# Antibody Fv design against a HicA family toxin

The target was a HicA family addiction module toxin from the Parcubacteria group.

Target sequence: MSPKQKLLNARELTSLAKQVGFVLSRQKGSHMIFYHATGTRLTIPDHGSKPLHPKIVKRILKDIDDATTP

Starting heavy chain (HC) and light chain (LC), each numbered sequentially: VH: QVQLVQSGAEVKKPGASVKVSCKASGYFPPFSFLHWVRQAPGQGLEWMGEIDLFKGTTNYNEKFNTRVTMTRDTSTSTVYMELSSLRSEDTAVYYCVLATIDDDMELKTYWGQGTTVTVSS VL: DIQLTQSPSFLSASVGDRVTITCSASTSDDDLEWYQQKPGKAPKLLIYTVSTLQSGVPSRFSGSGSGTEFTLTISSLQPEDFATYYCHQEDGSSGTFGQGTKLEIK

This is the structural model for those sequences.
Amino acid sequence: MSPKQKLLNARELTSLAKQVGFVLSRQKGSHMIFYHATGTRLTIPDHGSKPLHPKIVKRILKDIDDATTP
Amino acid sequence: QVQLVQSGAEVKKPGASVKVSCKASGYFPPFSFLHWVRQAPGQGLEWMGEIDLFKGTTNYNEKFNTRVTMTRDTSTSTVYMELSSLRSEDTAVYYCVLATIDDDMELKTYWGQGTTVTVSS
Amino acid sequence: DIQLTQSPSFLSASVGDRVTITCSASTSDDDLEWYQQKPGKAPKLLIYTVSTLQSGVPSRFSGSGSGTEFTLTISSLQPEDFATYYCHQEDGSSGTFGQGTKLEIK
Repeated sequence: MSPKQKLLNARELTSLAKQVGFVLSRQKGSHMIFYHATGTRLTIPDHGSKPLHPKIVKRILKDIDDATTP
Repeated sequence: QVQLVQSGAEVKKPGASVKVSCKASGYFPPFSFLHWVRQAPGQGLEWMGEIDLFKGTTNYNEKFNTRVTMTRDTSTSTVYMELSSLRSEDTAVYYCVLATIDDDMELKTYWGQGTTVTVSS
Repeated sequence: DIQLTQSPSFLSASVGDRVTITCSASTSDDDLEWYQQKPGKAPKLLIYTVSTLQSGVPSRFSGSGSGTEFTLTISSLQPEDFATYYCHQEDGSSGTFGQGTKLEIK
């Protein structure tokens, strides 16, 4: 029986993105578009506090990590 | 409304390469991933790899990592899969598969018609 | 890379039966899907994210699991359910299909 892990949602991912320097540029429908000073673009679906699909979470976390890796 | 149309059947000799195309028509949301999956005669499904349609980044099954290349042409909405150093065991139907995730987190998959690649001496 | 083992490889059952197919994974990633494939056709997605039923899929299909063990259940088998079933898992850098389970009518 696996312990319940904290689920990542749009609010939590936005917080992580802002912490590393992503700035909200615009809203395109239900998608928030962020840019980092490095030029990296990040899209986060605005799904409120509902969990995002695991593949979206993994892609967003990778985009955040890539922006901070020299 | 999404449709995937693949290039036609190929007959190749061992050691050659094959490049299969997959033209996708329709809207590509920002979380769209195109996979290649093959199926040898009478066998199961085998995942070969994927390309993120918006980032262009790829992930390959390590079994094929040295022999497969996936590329996209955004101007024609076409993805290519090239498999080199062909062997008889590469004889299969090759599918492109578009996976999309919408605003409601619903996953949809769209399958091309398949491309038969036959490798024989 | 991910290892997925399905069991059983072959299953014979009657219309109306409850059928369970298992998928054992080397990783606990919940990006796990179930597909149905009929002869001569491309596969069709049934379930994604372990337990979420795809739109248009009959409610007799269900998915469950936790950790590395996942199941597909058909609560009351129908004639159109005779097919080969595959689990598929992705971990963000790779993906794998199970070997498949062929379900045939008794």

All structures, and every gain, loss or lack of change described here, were computed rather than measured.

## Round 1: HC F33W

HC F33 in CDR-H1, which lay against target K55, was replaced by tryptophan. Predicted affinity rose, and the variant became the baseline. W33 met the same lysine, so its larger ring may simply have covered that side chain better.

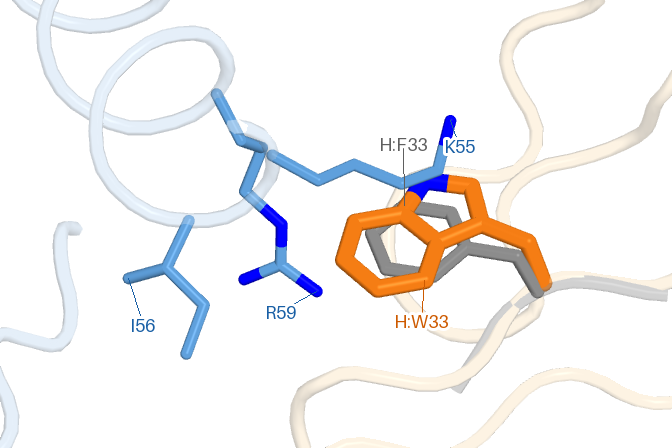
HC F33W with target K55, I56 and R59, showing the old side chain in gray, the new one in orange and target residues in blue. In every panel, a dashed line is a polar contact in that particular model; the discussion ignores those that don't recur across predictions.

## Round 2: HC F31M with LC D31Q/Y48K

HC F31 in CDR-H1 nestled among target T43, P45, I56 and R59. LC D31 in CDR-L1 grazed target H53, P54, K55 and K58, and framework residue LC Y48 brushed target H53. Replacing all three was strongly disfavored by the calculation, and the baseline was kept. The complex could not be modelled reliably. Losing the HC F31 ring was a plausible cause, though not separable from the LC changes.

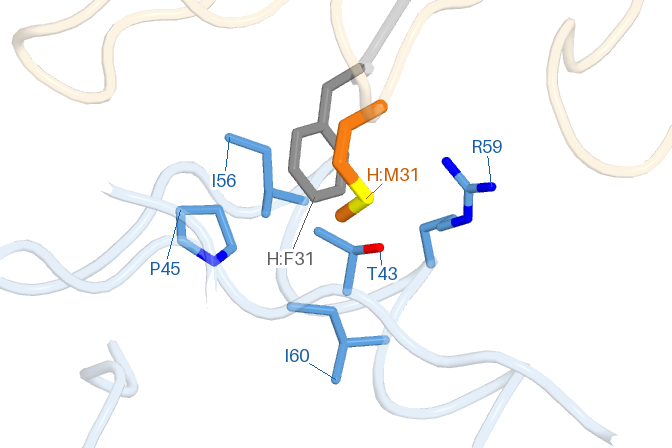
HC F31M with target T43, P45, I56, R59 and I60.

## Round 3: HC P30K/D103E with LC D29T

HC P30 in CDR-H1 touched target H31 and made a backbone hydrogen bond to target R59. HC D103 in CDR-H3 hydrogen-bonded to target S30, H31 and H47, while LC D29 in CDR-L1 formed a salt bridge with target K58. The triple replacement came out far behind in the prediction and was dropped. No dependable binding geometry emerged, perhaps because several polar contacts were disturbed at once.

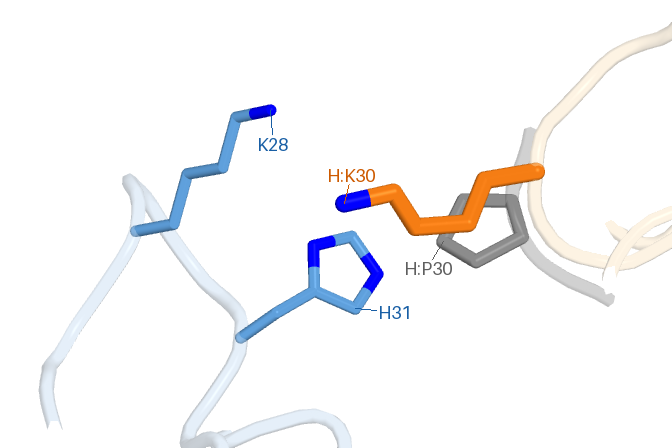
HC P30K with target K28 and H31.

## Round 4: HC P30R

HC P30, next to target H31 and R59, was changed alone to arginine. Predicted affinity fell sharply, so proline stayed. R30 contacted target H31 and T43 and kept the backbone bond, but sat close to target R41, whose backbone lost a hydrogen bond from HC K55. Repulsion between positive charges was a likely cause, and could also have affected the lysine in round 3.

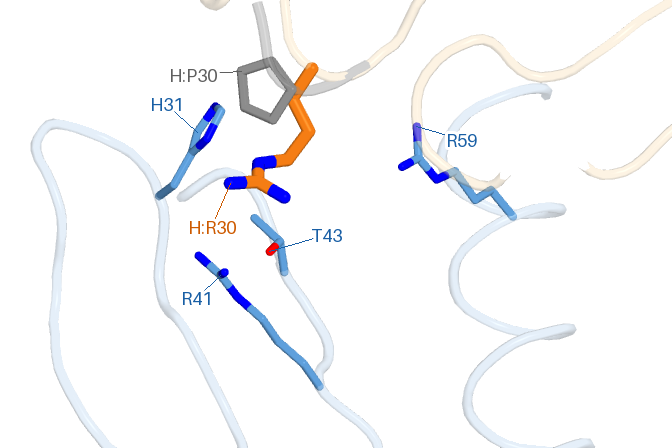
HC P30R with target H31, R41, T43 and R59.

## Round 5: LC D91Y

Tyrosine replaced LC D91, a CDR-L3 residue that only skimmed target K58. The replacement was predicted to be neutral and was not adopted. Y91 remained just as peripheral, which probably explained the tolerance. Elsewhere, HC F54, I101 and L107 gained packing, while the salt bridge from HC E50 to target K55 and the backbone bond between HC D103 and target H47 disappeared.

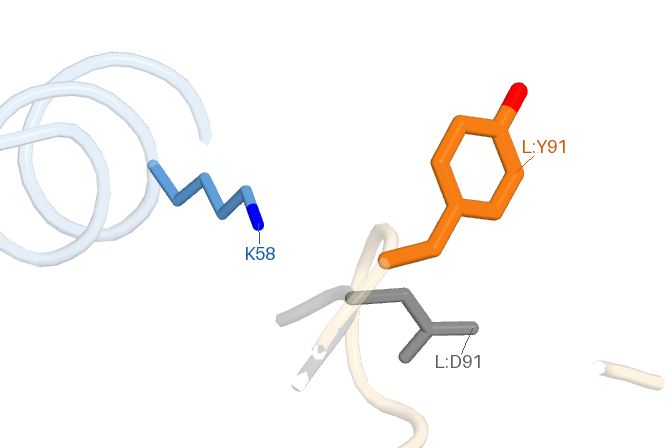
LC D91Y with target K58.

## Round 6: HC E50K/D52W/M105S

In CDR-H2, HC E50 and D52 formed salt bridges with target K55 and R59, respectively. HC M105 in CDR-H3 lay among target P45, H47, L52, H53 and I56. With all three replaced, the variant was expected to be a much weaker binder and was discarded. Its placement on the target was uncertain. Charge reversal, loss of an acid and reduced hydrophobic packing could each have contributed.

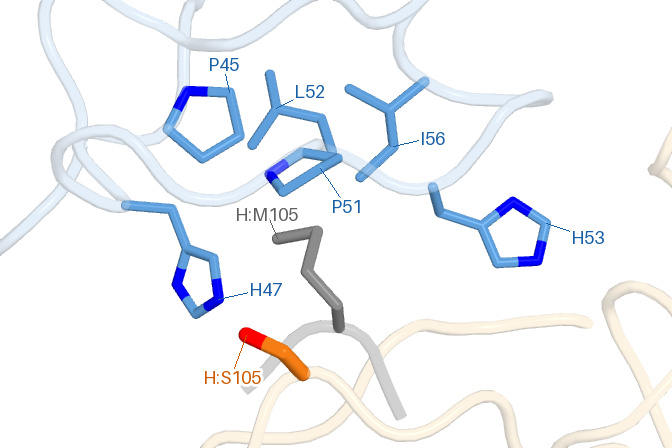
HC M105S, overlaid on the baseline pose, with target P45, H47, L52, H53 and I56.

## Round 7: HC F31Y

This replacement added a hydroxyl to HC F31, the ring surrounded by target T43, P45, I56 and R59. The calculation disfavored it, and phenylalanine was retained. Y31 hydrogen-bonded to the backbone of target T43 and contacted target P45, I56, R59 and I60. The new bond may not have repaid the cost of burying a polar group in largely nonpolar surroundings.

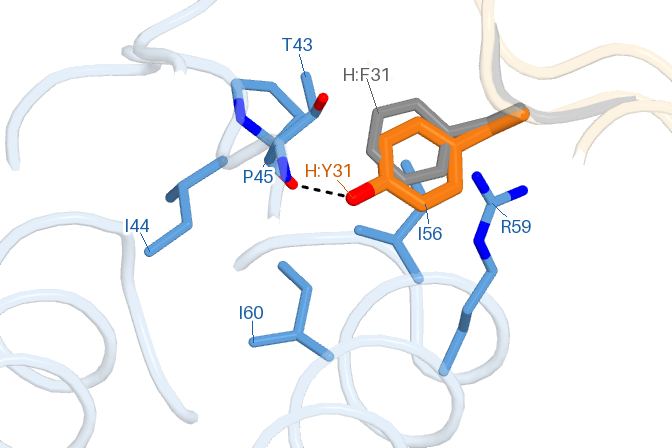
HC F31Y with target T43, P45, I56, R59 and I60.

## Round 8: HC F31L

Leucine was tried in place of the same ring, between target T43, P45, I56 and R59. Predicted affinity fell steeply, leaving the baseline unchanged. L31 reached only target P45 and I56. Despite some new packing elsewhere, HC P30, E50 and D103 lost polar links to target R59, K55 and H31, respectively. A smaller, branched side chain apparently could not fill the site as the flat ring had.

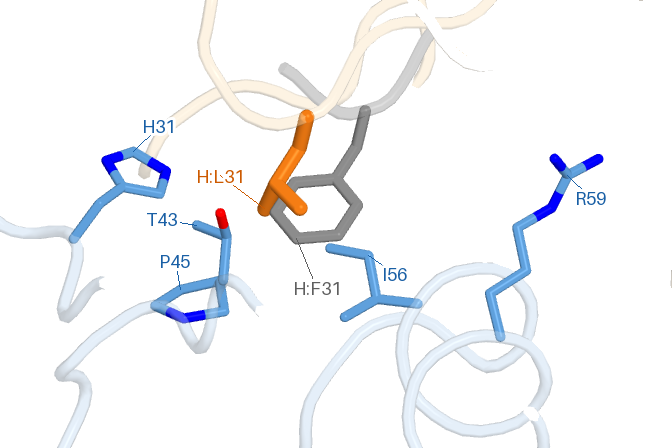
HC F31L with target H31, T43, P45, I56 and R59.

## Round 9: HC F54I with LC Y48H/D91P

Each of the old residues made only glancing contact: HC F54 in CDR-H2 with target R59, LC Y48 with target H53, and LC D91 with target K58. The combination came out ahead in the prediction and joined HC F33W in the baseline.

HC I54 rested against target R59 and LC H48 hydrogen-bonded to target H53, while LC P91 stayed marginal. HC I101, HC L107 and LC D31 closed around target K55, which lost its salt bridge to HC E50. A closer fit probably helped, but no single replacement could be credited.

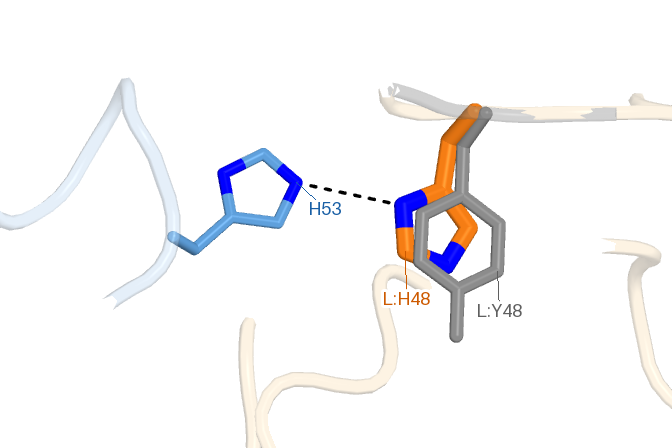
LC Y48H with target H53.

## Round 10: HC D52T with LC D30Q/D31E

HC D52 paired with target R59, and LC D30 in CDR-L1 hardly reached target Q5. LC D31 now lay against target P54 and K55, with salt bridges to target K55 and K58. These replacements were together predicted to be highly deleterious and were not kept. No trustworthy model of the complex resulted. Removing an acidic partner of target R59 and lengthening a closely fitted aspartate were both possible causes.

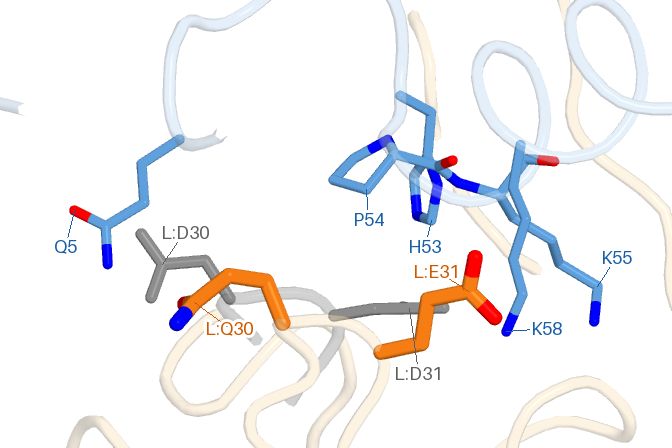
LC D30Q/D31E with target Q5, H53, P54, K55 and K58.

## Round 11: HC K55H

Histidine replaced HC K55 in CDR-H2, which ran alongside target R59, formed a salt bridge with target D63 and hydrogen-bonded to the backbone of target R41. The variant was expected to be a weaker binder, so lysine remained. H55 made only faint contact with target D63. Shorter and mostly uncharged, it presumably lacked both the reach and the charge for this site.

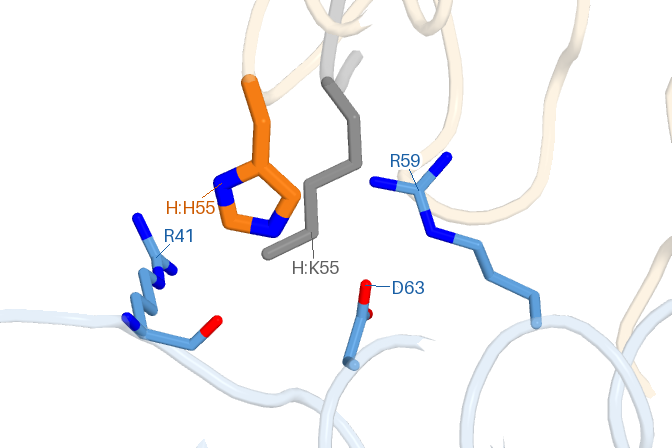
HC K55H with target R41, R59 and D63.

## Round 12: HC F31Y

Tyrosine was tried again on the newer baseline, where HC F31 still contacted target T43, P45, I56 and R59. This time it came out far behind in the prediction and was again set aside. Y31 bonded to the backbone of target T43 as before, but HC D103 lost its hydrogen bond to target H31. That loss may have added to the cost of burying the hydroxyl.

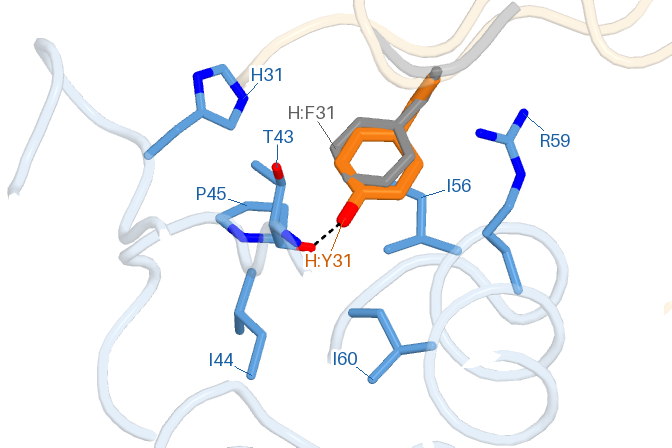
HC F31Y with target H31, T43, P45, I56 and R59.

## Round 13: HC W33F

HC W33, resting on target K55, was returned to the starting phenylalanine. Predicted affinity fell, and tryptophan was kept. F33 touched target R59 instead, while HC P30, F31 and K55 lost contacts with that arginine. Together with round 1, this suggested that the larger ring better suited the space beside target K55.

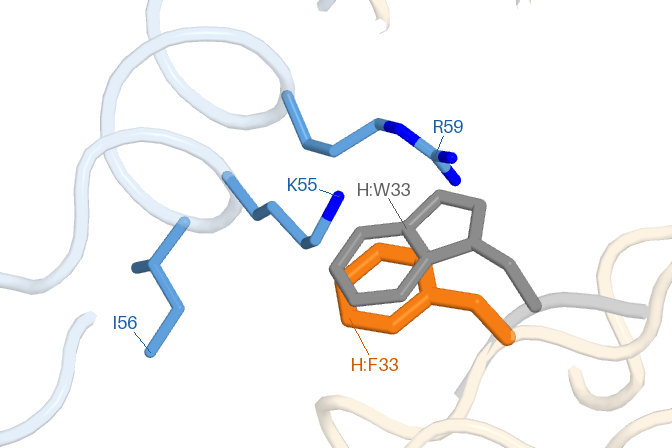
HC W33F with target K55, I56 and R59.

## Round 14: HC D52N

HC D52, the salt-bridge partner of target R59, became asparagine, which is similar in size but uncharged. The replacement was predicted to be deleterious and was not carried forward. N52 had no persistent target contact. HC E50 paired with target R59 instead, but HC P30, F31 and K55 lost contacts with it. The aspartate's charge probably helped position the arginine, consistent with rounds 6 and 10.

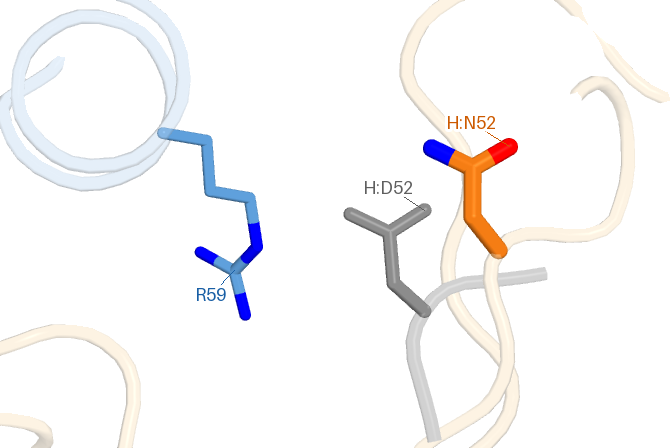
HC D52N with target R59.

## Round 15: HC K55R/L107T with LC S28M

HC K55 engaged target R41, R59 and D63, HC L107 in CDR-H3 leaned on target K55, and LC S28 in CDR-L1 grazed target Q5. The calculation strongly disfavored the combined replacements, and the baseline stood.

HC R55 formed salt bridges with target D63 and D66 but approached the like charge of target R59. HC T107 hydrogen-bonded to target H53, and LC M28 brushed target K4. LC D31 lost its hold on target P54 and K55, although HC E50 regained its bridge to that lysine. Repulsion and looser packing may have outweighed the new bonds, but the individual effects were not isolated.

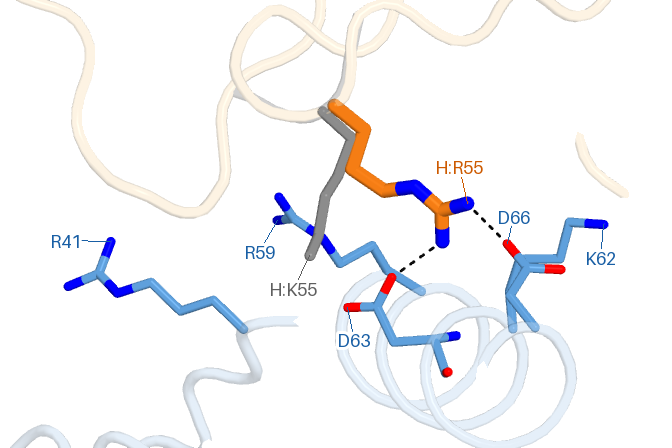
HC K55R with target R41, R59, D63 and D66.

## Final design

The best design in the prediction came from round 9. It carried HC F33W/F54I and LC Y48H/D91P, had a confidently modelled interface and was expected to be a stronger binder than the start.

Final sequences: VH: QVQLVQSGAEVKKPGASVKVSCKASGYFPPFSWLHWVRQAPGQGLEWMGEIDLIKGTTNYNEKFNTRVTMTRDTSTSTVYMELSSLRSEDTAVYYCVLATIDDDMELKTYWGQGTTVTVSS VL: DIQLTQSPSFLSASVGDRVTITCSASTSDDDLEWYQQKPGKAPKLLIHTVSTLQSGVPSRFSGSGSGTEFTLTISSLQPEDFATYYCHQEPGSSGTFGQGTKLEIK

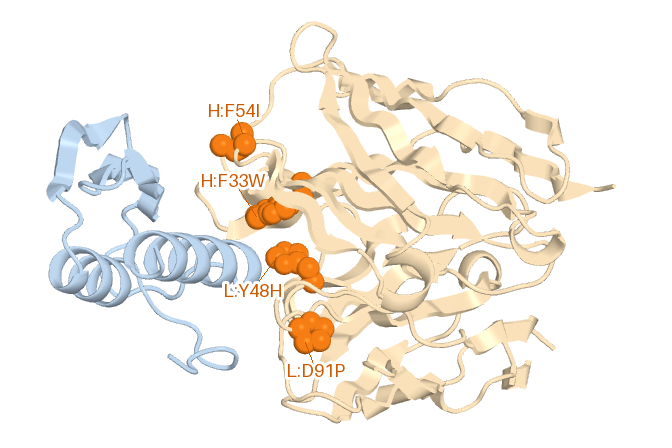
The final complex, with the target in pale blue, the binder in pale orange and side chains that differ from the start as orange spheres.

## What this target wanted from a binder

The predictions favored a nonpolar center around target I56, supplied by HC F31, I101 and M105. Phenylalanine was preferred to both tyrosine and leucine at HC 31, and tryptophan to phenylalanine at HC 33, beside target K55.

Around that center, they favored complementary charges along the target helix. Single replacements supported aspartate at HC 52 for target R59 and lysine at HC 55 for target D63. In the final model, LC D29, D31, E33 and E90 offered acids to target K55 or K58, and HC D103 hydrogen-bonded to target S30, H31 and H47, though none was changed alone. HC I54, LC H48 and LC P91 were supported only as a set.

The calculations argued against a positive charge at HC 30 near target R41, a smaller or more polar side chain at HC 31, and removing the charge at HC 52 or HC 55. An added hydrogen bond or salt bridge did not ensure higher predicted affinity, particularly when existing contacts were lost.